The target is the ribosomal subunit interface protein from Candidatus Curtissbacteria.

Target sequence: MKVSITAIHLKEFPKAKEYAQSKIESLAKYHPHLEAVNVRLIGKKSHRGQEQDYYCELIIHIPKHRIEILDSERAINKAIDKAIERAKKTLVRYKEKGISKKHKAAIRAKTVRRI

Starting nanobody, numbered sequentially along the chain: QVQLQESGGGLVQAGGSLRLSCAAAGRTDSVHFRGWFRQAPGKEREFVGTMNLLRGTTYYADSVKGRFIISRDNAKNTVYLQMNSLKPEDTAVYYCAAGKVNGDDPDEYDYWGQGTQVTVSS

Co-folded model of the target and the binder:
């Protein structure tokens, strides 16, 4: 699995990068063919406030699919946590749909052969 | 909570053009992806294209690449689907979708419009 981590307008990037690196590496166990994860950590002013919002964008590459995830929080590590949790659920769903398609095809092949 | 409303569907001759709109209302800043999907009678909902509203980047299904263009008007909270060189096989109900996951699988999108019919006659 290839990992890249970049930042836009993020003062504490070295610490956030280390945190994101450890979390991203845990994703490999949720899909057998996870090829790459590109991470962008983004600081931005909130919609109404003068407070800074933080975004974690993940671009996830699995065979035949490119998936983007974008979550935000008031702290960068919380945005990373949200995006990672969403990525785990998404990767499991794509894996399960792939298994379900193979299972259905195998059942149909056995049924046809019996006739 | 996000509400999506498609408009601009209709009947058009093959080779013609049509522009669809998707107006978004509610907490639109909570979801940063917009997708276009379509469904022909008796078929599953098919991916057409998607836009990342944070970056302005787009991705298209191979069947429409080079013919369809997604754009936006941030002041109106609206995304558009410009459909050029239309073919009879483009006939479908077109849906706008929004979500926090941007992929080619409709199950990943959280909010949907009611759809707008596009009919391409030969």
């Amino acid at each position: 699995m290839k990992v890249s981590i970049t930042a836009i307008h993020l003062k504490e990037f070295p610490k956030a990068k280390e945190y994101a690196q450890s979390k991203i590496e845990s994703l490999a166990k949720y899909h057998p063919h996870l090829e790459a994860v590109n991470v962008r950590l983004i600081g931005k002013k909130s919609h109404r406030g003068q407070e800074q919002d933080y975004y974690c964008e993940l671009i996830i590459h699995i065979p035949k699919h490119r998936i983007e995830i974008l979550d935000s929080e008031r702290a960068i590590n919380k945005a990373i946590d949200k995006a990672i949790e969403r990525a785990k659920k998404t990767l499991v769903r794509y894996k399960e749909k792939g298994i379900s398609k193979k299972h259905k095809a195998a059942i149909r092949a056995k049924t046809v052969r019996r006739i | 909570q996000v509400q999506l409303q498609e408009s601009g569907g209709g009947l058009v001759q093959a080779g013609g053009s049509l522009r669809l709109s998707c107006a978004a209302a509610g907490r639109t800043d909570s979801v940063h992806f917009r997708g276009w999907f379509r469904q022909a009678p008796g078929k599953e909902r098919e991916f057409v294209g998607t836009m990342n509203l944070l970056r302005g980047t787009t991705y298209y299904a191979d069947s429409v690449k080079g013919r369809f263009i997604i754009s936006r008007d941030n002041a109106k909270n609206t995304v558009y689907l410009q459909m050029n060189s239309l073919k009879p096989e483009d006939t479908a109900v077109y849906y706008c979708a929004a979500g926090k996951v941007n992929g080619d699988d409709p199950d990943e999108y959280d909010y949907w419009g009611q759809g707008t019919q596009v009919t391409v006659s030969s």

All structures and effects on binding here are computed predictions, not measurements.

## Design 1: Val101Phe

Compared with the starting binder, Val101Phe ranks far lower for predicted binding. In CDR3, Val101 packs against target Ile69 and Arg86. With phenylalanine, no reliable pose emerges, perhaps because the ring is too large for that space.

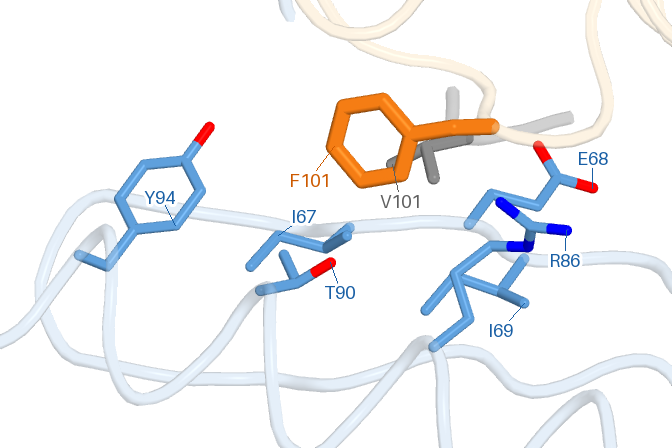
Val101Phe near target Ile69 and Arg86, with the old side chain gray, the new one orange and target residues blue. Only one of the repeated predictions is pictured each time, with dashes for its possible hydrogen bonds; the discussion ignores those that don't recur across predictions.

## Design 2: Gly103Ser

Computed affinity improves with Gly103Ser. The CDR3 glycine only grazes target Arg66 and Tyr94, whereas serine packs against target Ile67 and hydrogen-bonds to Tyr94, plausibly steadying the loop. The salt bridge to target Lys97 also passes from binder Asp107 to Glu108. This design becomes the parent, on which further changes are made.

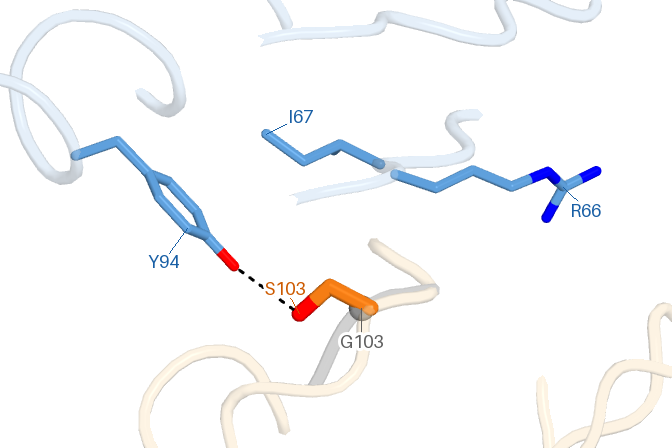
Gly103Ser with target Arg66, Ile67 and Tyr94.

## Design 3: Asn102Phe

Introducing Asn102Phe sharply decreases predicted affinity. Asn102, in CDR3, pairs backbone to backbone with target Glu68, adds another hydrogen bond to it and packs against it. Phenylalanine has no polar side-chain group, but without a dependable pose the cause remains uncertain.

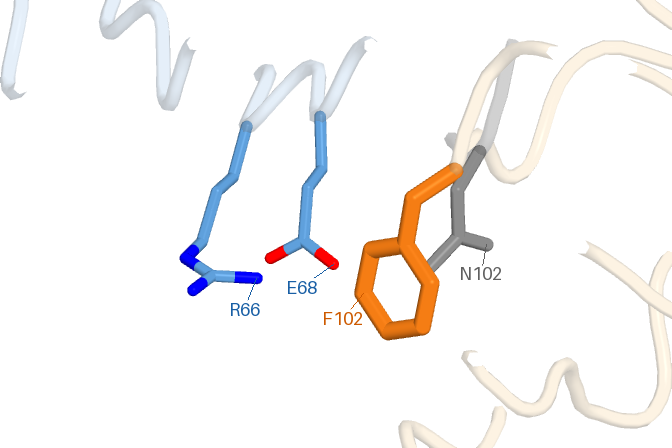
Asn102Phe with target Arg66 and Glu68.

## Design 4: Ser30Gly + Asn102Gln + Pro106Glu

The modelled effect of Ser30Gly + Asn102Gln + Pro106Glu is unfavorable. Binder positions 30 and 106 make no lasting target contact before or after. The longer Gln102 keeps the backbone pairing and packing with target Glu68 but loses the extra hydrogen bond. That may matter, though adding glycine and removing proline could also loosen the loops.

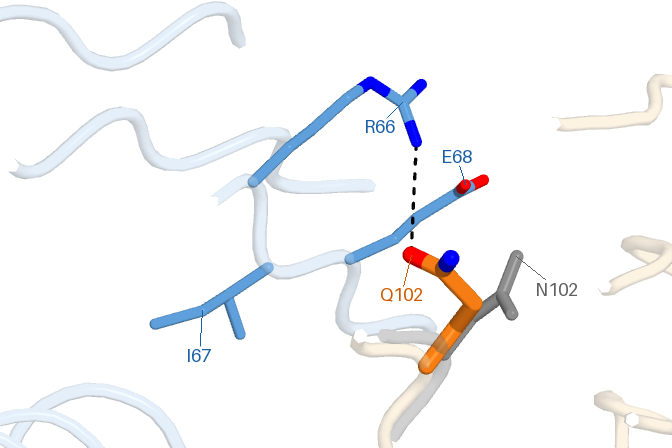
Asn102Gln with target Arg66, Ile67 and Glu68.

## Design 5: His32Val + Thr57Lys + Asn102His

When His32Val + Thr57Lys + Asn102His enters the parent, predicted binding declines steeply. In the parent, His32 of CDR1 rests on target Leu70, Thr57 of CDR2 brushes target Glu68, and Asn102 bonds to that glutamate. The variant has no trustworthy pose, and no single change can be blamed.

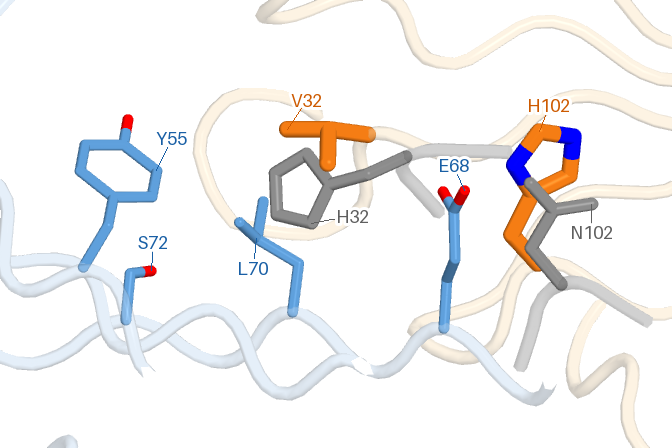
Asn102His and His32Val with target Tyr55, Glu68, Leu70 and Ser72.

## Design 6: Asn102Arg

Asn102Arg is predicted to bind far more loosely than the parent. Arginine keeps the backbone pairing with target Glu68, adds a salt bridge to it and bonds to the backbone of target Arg66. However, the pose shifts: binder Phe33 leaves target Ile69 and Leu70, and binder Asn52 loses target Glu57. The new contacts apparently cannot make up for the disruption.

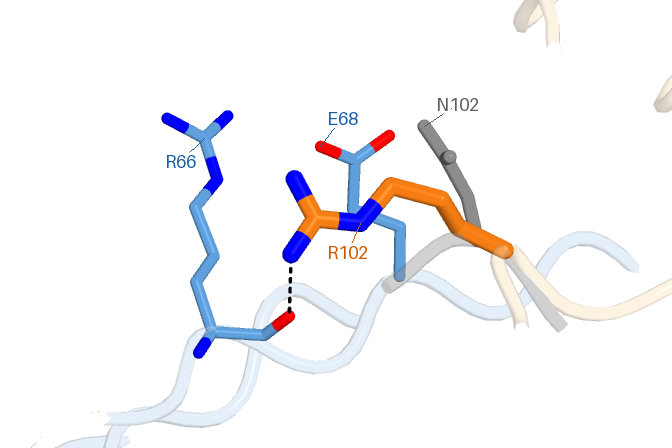
Asn102Arg with target Arg66 and Glu68.

## Design 7: Phe33Tyr

Against the parent, Phe33Tyr ranks lower for predicted binding. Both CDR1 rings pack on target Glu68, Ile69 and Leu70, and tyrosine adds hydrogen bonds to the backbone of the last two. These contacts do not explain the decline, though burying a hydroxyl can cost more than its bonds repay.

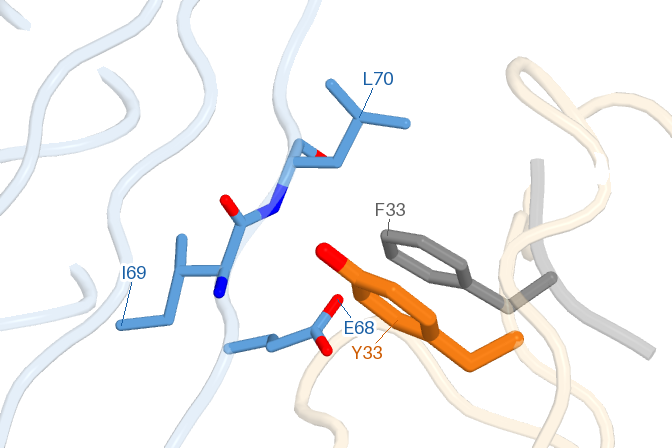
Phe33Tyr with target Glu68, Ile69 and Leu70.

## Design 8: Asp104His

Computed affinity rises with Asp104His. In CDR3, Asp104 hydrogen-bonds to target His65, while the histidine replacing it makes no persistent contact. The contacts therefore leave the gain unexplained; removing a charge from an acidic loop may help. This design becomes the parent.

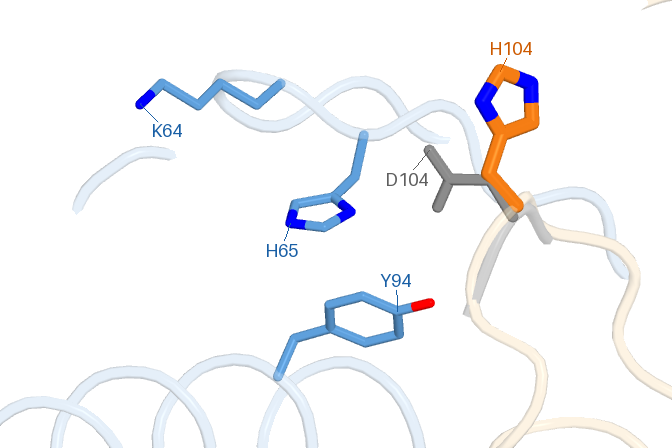
Asp104His with target Lys64, His65 and Tyr94.

## Design 9: Asn52Gly

Introducing Asn52Gly lowers predicted affinity. The amide of this CDR2 residue hydrogen-bonds to target Glu57 and Glu68. Glycine holds neither, suggesting that a hydrogen-bond donor suits this acidic patch.

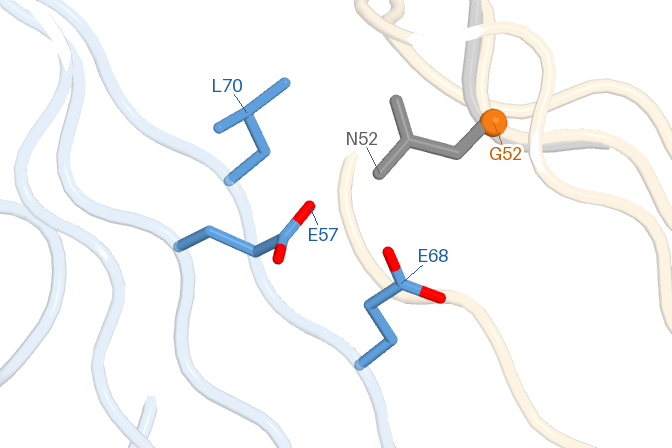
Asn52Gly with target Glu57, Glu68 and Leu70.

## Design 10: Thr58Pro

Thr58Pro has an unfavorable effect on modelled binding. Neither residue at this CDR2 position stays in contact with the target, so the cause is probably indirect. Proline restricts the backbone and may disturb neighboring binder residues.

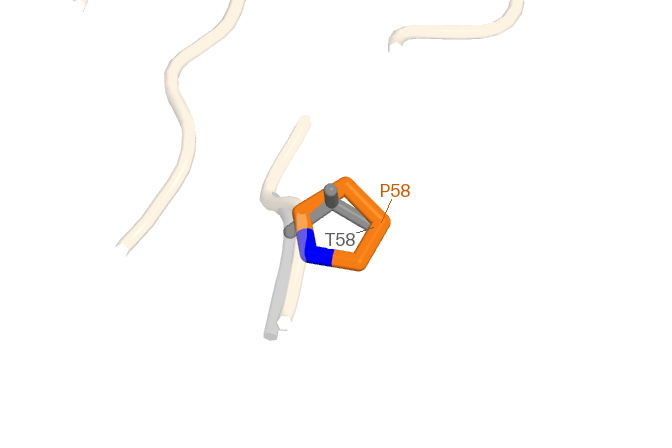
Thr58Pro, with no target residue close enough to be drawn.

## Design 11: Asn102Phe + His104Asp + Asp105Ser

When Asn102Phe + His104Asp + Asp105Ser is introduced, predicted binding falls sharply, and no reliable pose remains. These CDR3 changes remove the amide facing target Glu68, restore the acid at 104 and remove the acid paired with target Lys97. Their effects cannot be separated, but Phe102 with Asp104 also fares badly in design 3.

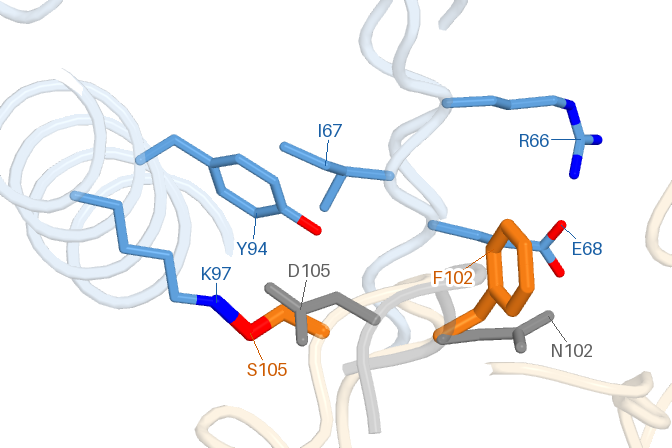
Asn102Phe and Asp105Ser with target Arg66, Ile67, Glu68, Tyr94 and Lys97.

## Design 12: Asn102Phe

On the present parent, Asn102Phe is expected to bind about as tightly as before. Phenylalanine keeps the backbone pairing and packing with target Glu68. The extra hydrogen bond goes, but binder Arg55 and Tyr59 now engage that glutamate, perhaps compensating. Only His104 distinguishes this design from design 3, so a change's effect can depend on its neighbors. The parent keeps Asn102.

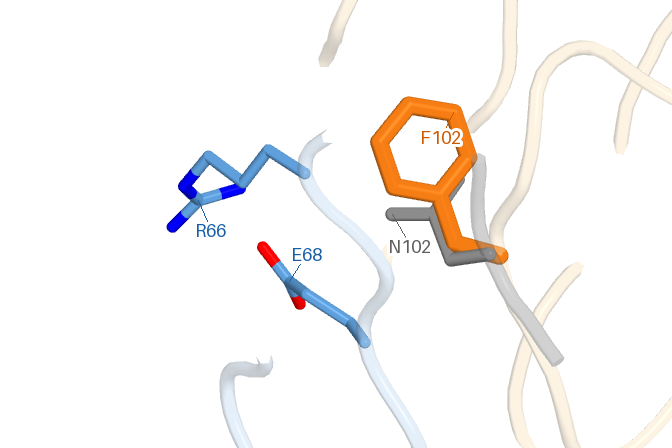
Asn102Phe with target Arg66 and Glu68.

## Design 13: Ser103Asn

Set against the parent, Ser103Asn ranks lower for predicted binding. Like serine, asparagine packs on target Ile67 and hydrogen-bonds to target Tyr94. However, binder Glu108 loses its salt bridge to target Lys97, so the larger side chain may nudge the loop.

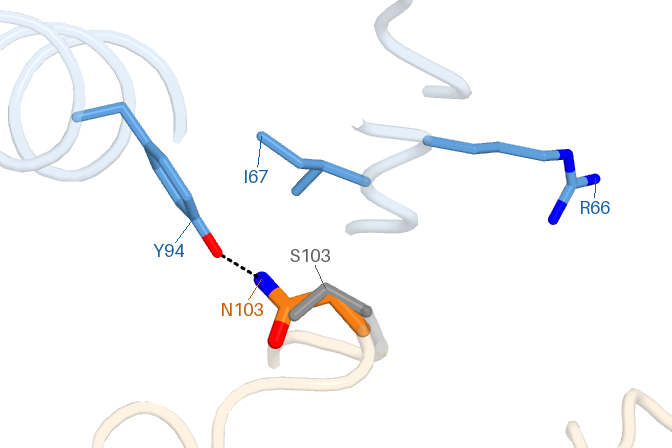
Ser103Asn with target Arg66, Ile67 and Tyr94.

## Design 14: His32Phe + Leu54Glu + Arg55Glu

With His32Phe + Leu54Glu + Arg55Glu, computed affinity is on par with the parent. Phe32 extends its packing from target Leu70 to Tyr55 and Asp71. In CDR2, Glu54 trades packing on target Tyr55 for a salt bridge to target Lys44. Glu55 turns repulsion from target Arg40 into a salt bridge but sits near the like charge of target Glu57. Gains and losses seem to cancel, and the parent stays.

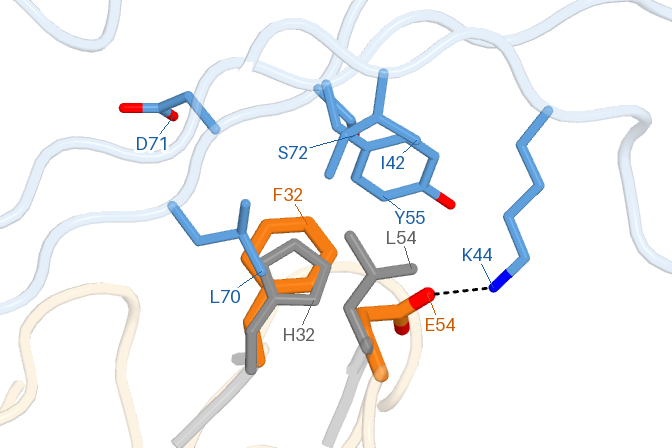
His32Phe and Leu54Glu with target Lys44, Tyr55, Leu70 and Asp71.

## Design 15: His32Ile + Arg55His + Asp105Trp

Introducing His32Ile + Arg55His + Asp105Trp increases predicted affinity. Ile32 keeps the packing on target Leu70. His55 no longer sets a positive charge beside target Arg40 and instead hydrogen-bonds to target Glu57. Trp105 exchanges a salt bridge with target Lys97 for packing on Arg93 and Tyr94 of the same helix.

The pose shifts, with binder Thr57 bonding to target Glu68 and binder Asn52 releasing target Glu57. This comparison cannot divide the credit, and all three changes enter the parent.

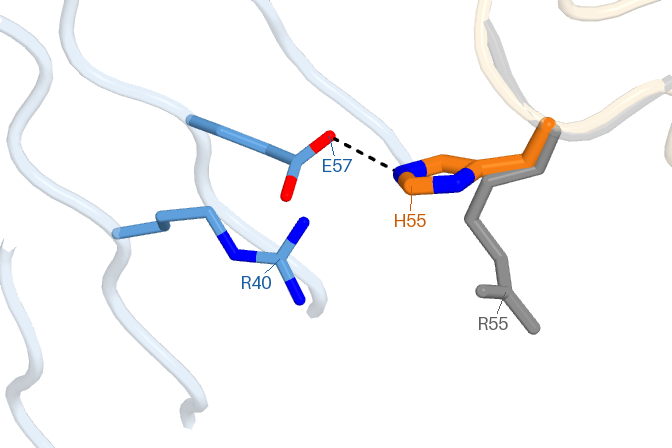
Arg55His with target Arg40 and Glu57, the old binder laid onto the new pose.

## Design 16: Ile32Thr

The modelled effect of Ile32Thr is neutral. Both branched side chains pack on target Leu70, so this contact seems to tolerate some polarity. The parent keeps Ile32.

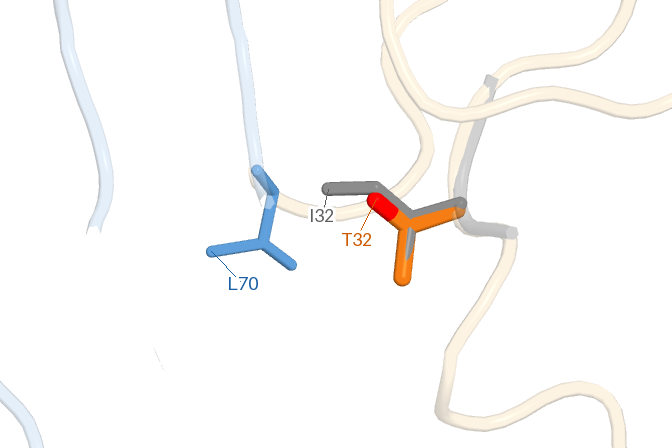
Ile32Thr with target Leu70.

## Design 17: Trp105Ser

When Trp105Ser is introduced, predicted binding drops steeply. Serine hydrogen-bonds to target Lys97 but gives up the packing on target Arg93 and Tyr94. The pose shifts, and binder Thr57 and Asn102 lose contacts with the target strand. The broad tryptophan ring appears to hold this arrangement in place.

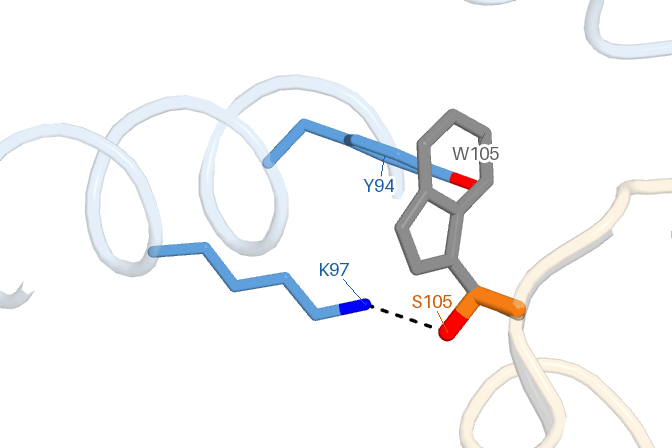
Trp105Ser with target Tyr94 and Lys97, the old binder laid onto the new pose.

## Design 18: Asn102Ser

Asn102Ser is predicted to bind more loosely than the parent. Serine retains the backbone bonds and packing with target Glu68 but loses the bond to the target Arg66 backbone and the packing on target Ile67. It is probably too short to reach them.

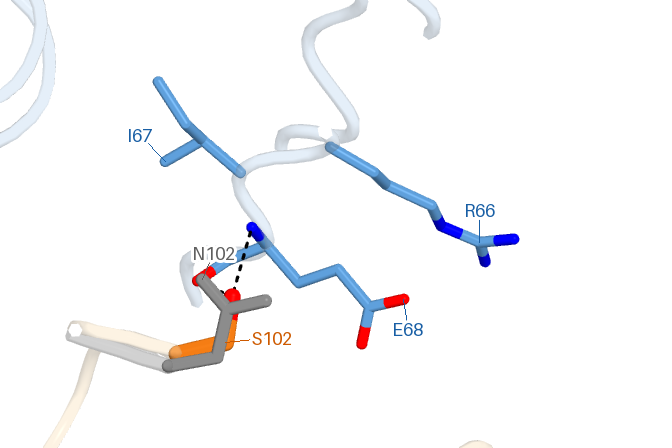
Asn102Ser with target Arg66, Ile67 and Glu68.

## What the target wants

The best overall is design 15, carrying His32Ile + Arg55His + Gly103Ser + Asp104His + Asp105Trp. It ranks far above the start for predicted binding, with a confidently modelled interface.

Final sequence: QVQLQESGGGLVQAGGSLRLSCAAAGRTDSVIFRGWFRQAPGKEREFVGTMNLLHGTTYYADSVKGRFIISRDNAKNTVYLQMNSLKPEDTAVYYCAAGKVNSHWPDEYDYWGQGTQVTVSS

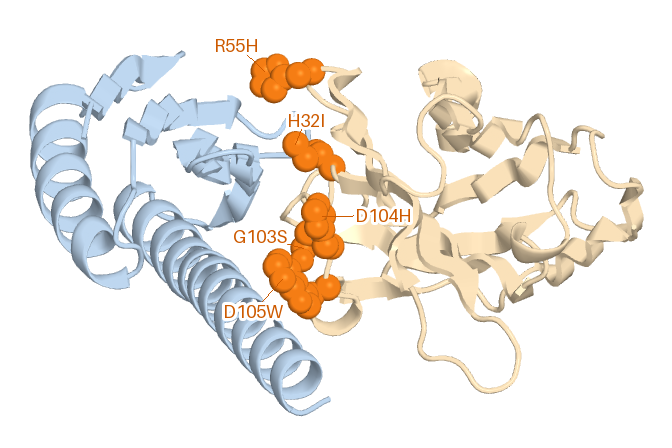
The final complex, with the target pale blue, the binder pale orange and side chains that differ from the start as orange spheres.

The predictions favor a CDR3 that pairs with the target's strand, through the backbones of binder Lys100 and Asn102 with target Leu70 and Glu68. They prefer compact valine at binder position 101, asparagine at 102, serine at 103 and histidine over aspartate at 104. Against the target helix, they favor a broad aromatic at 105, while binder Asp107 and Glu108 form salt bridges with target Arg93.

In CDR1, the models prefer phenylalanine to tyrosine at 33 and accept isoleucine or threonine at 32. In CDR2, the favored design offers hydrogen-bond donors to target Glu57 and Glu68 through His55, Asn52 and Thr57.

The predictions argue against phenylalanine at binder position 101, arginine at 102, Phe102 alongside Asp104, serine at 105, glycine at 52 and proline at 58. An added hydrogen bond or salt bridge does not by itself promise better predicted binding.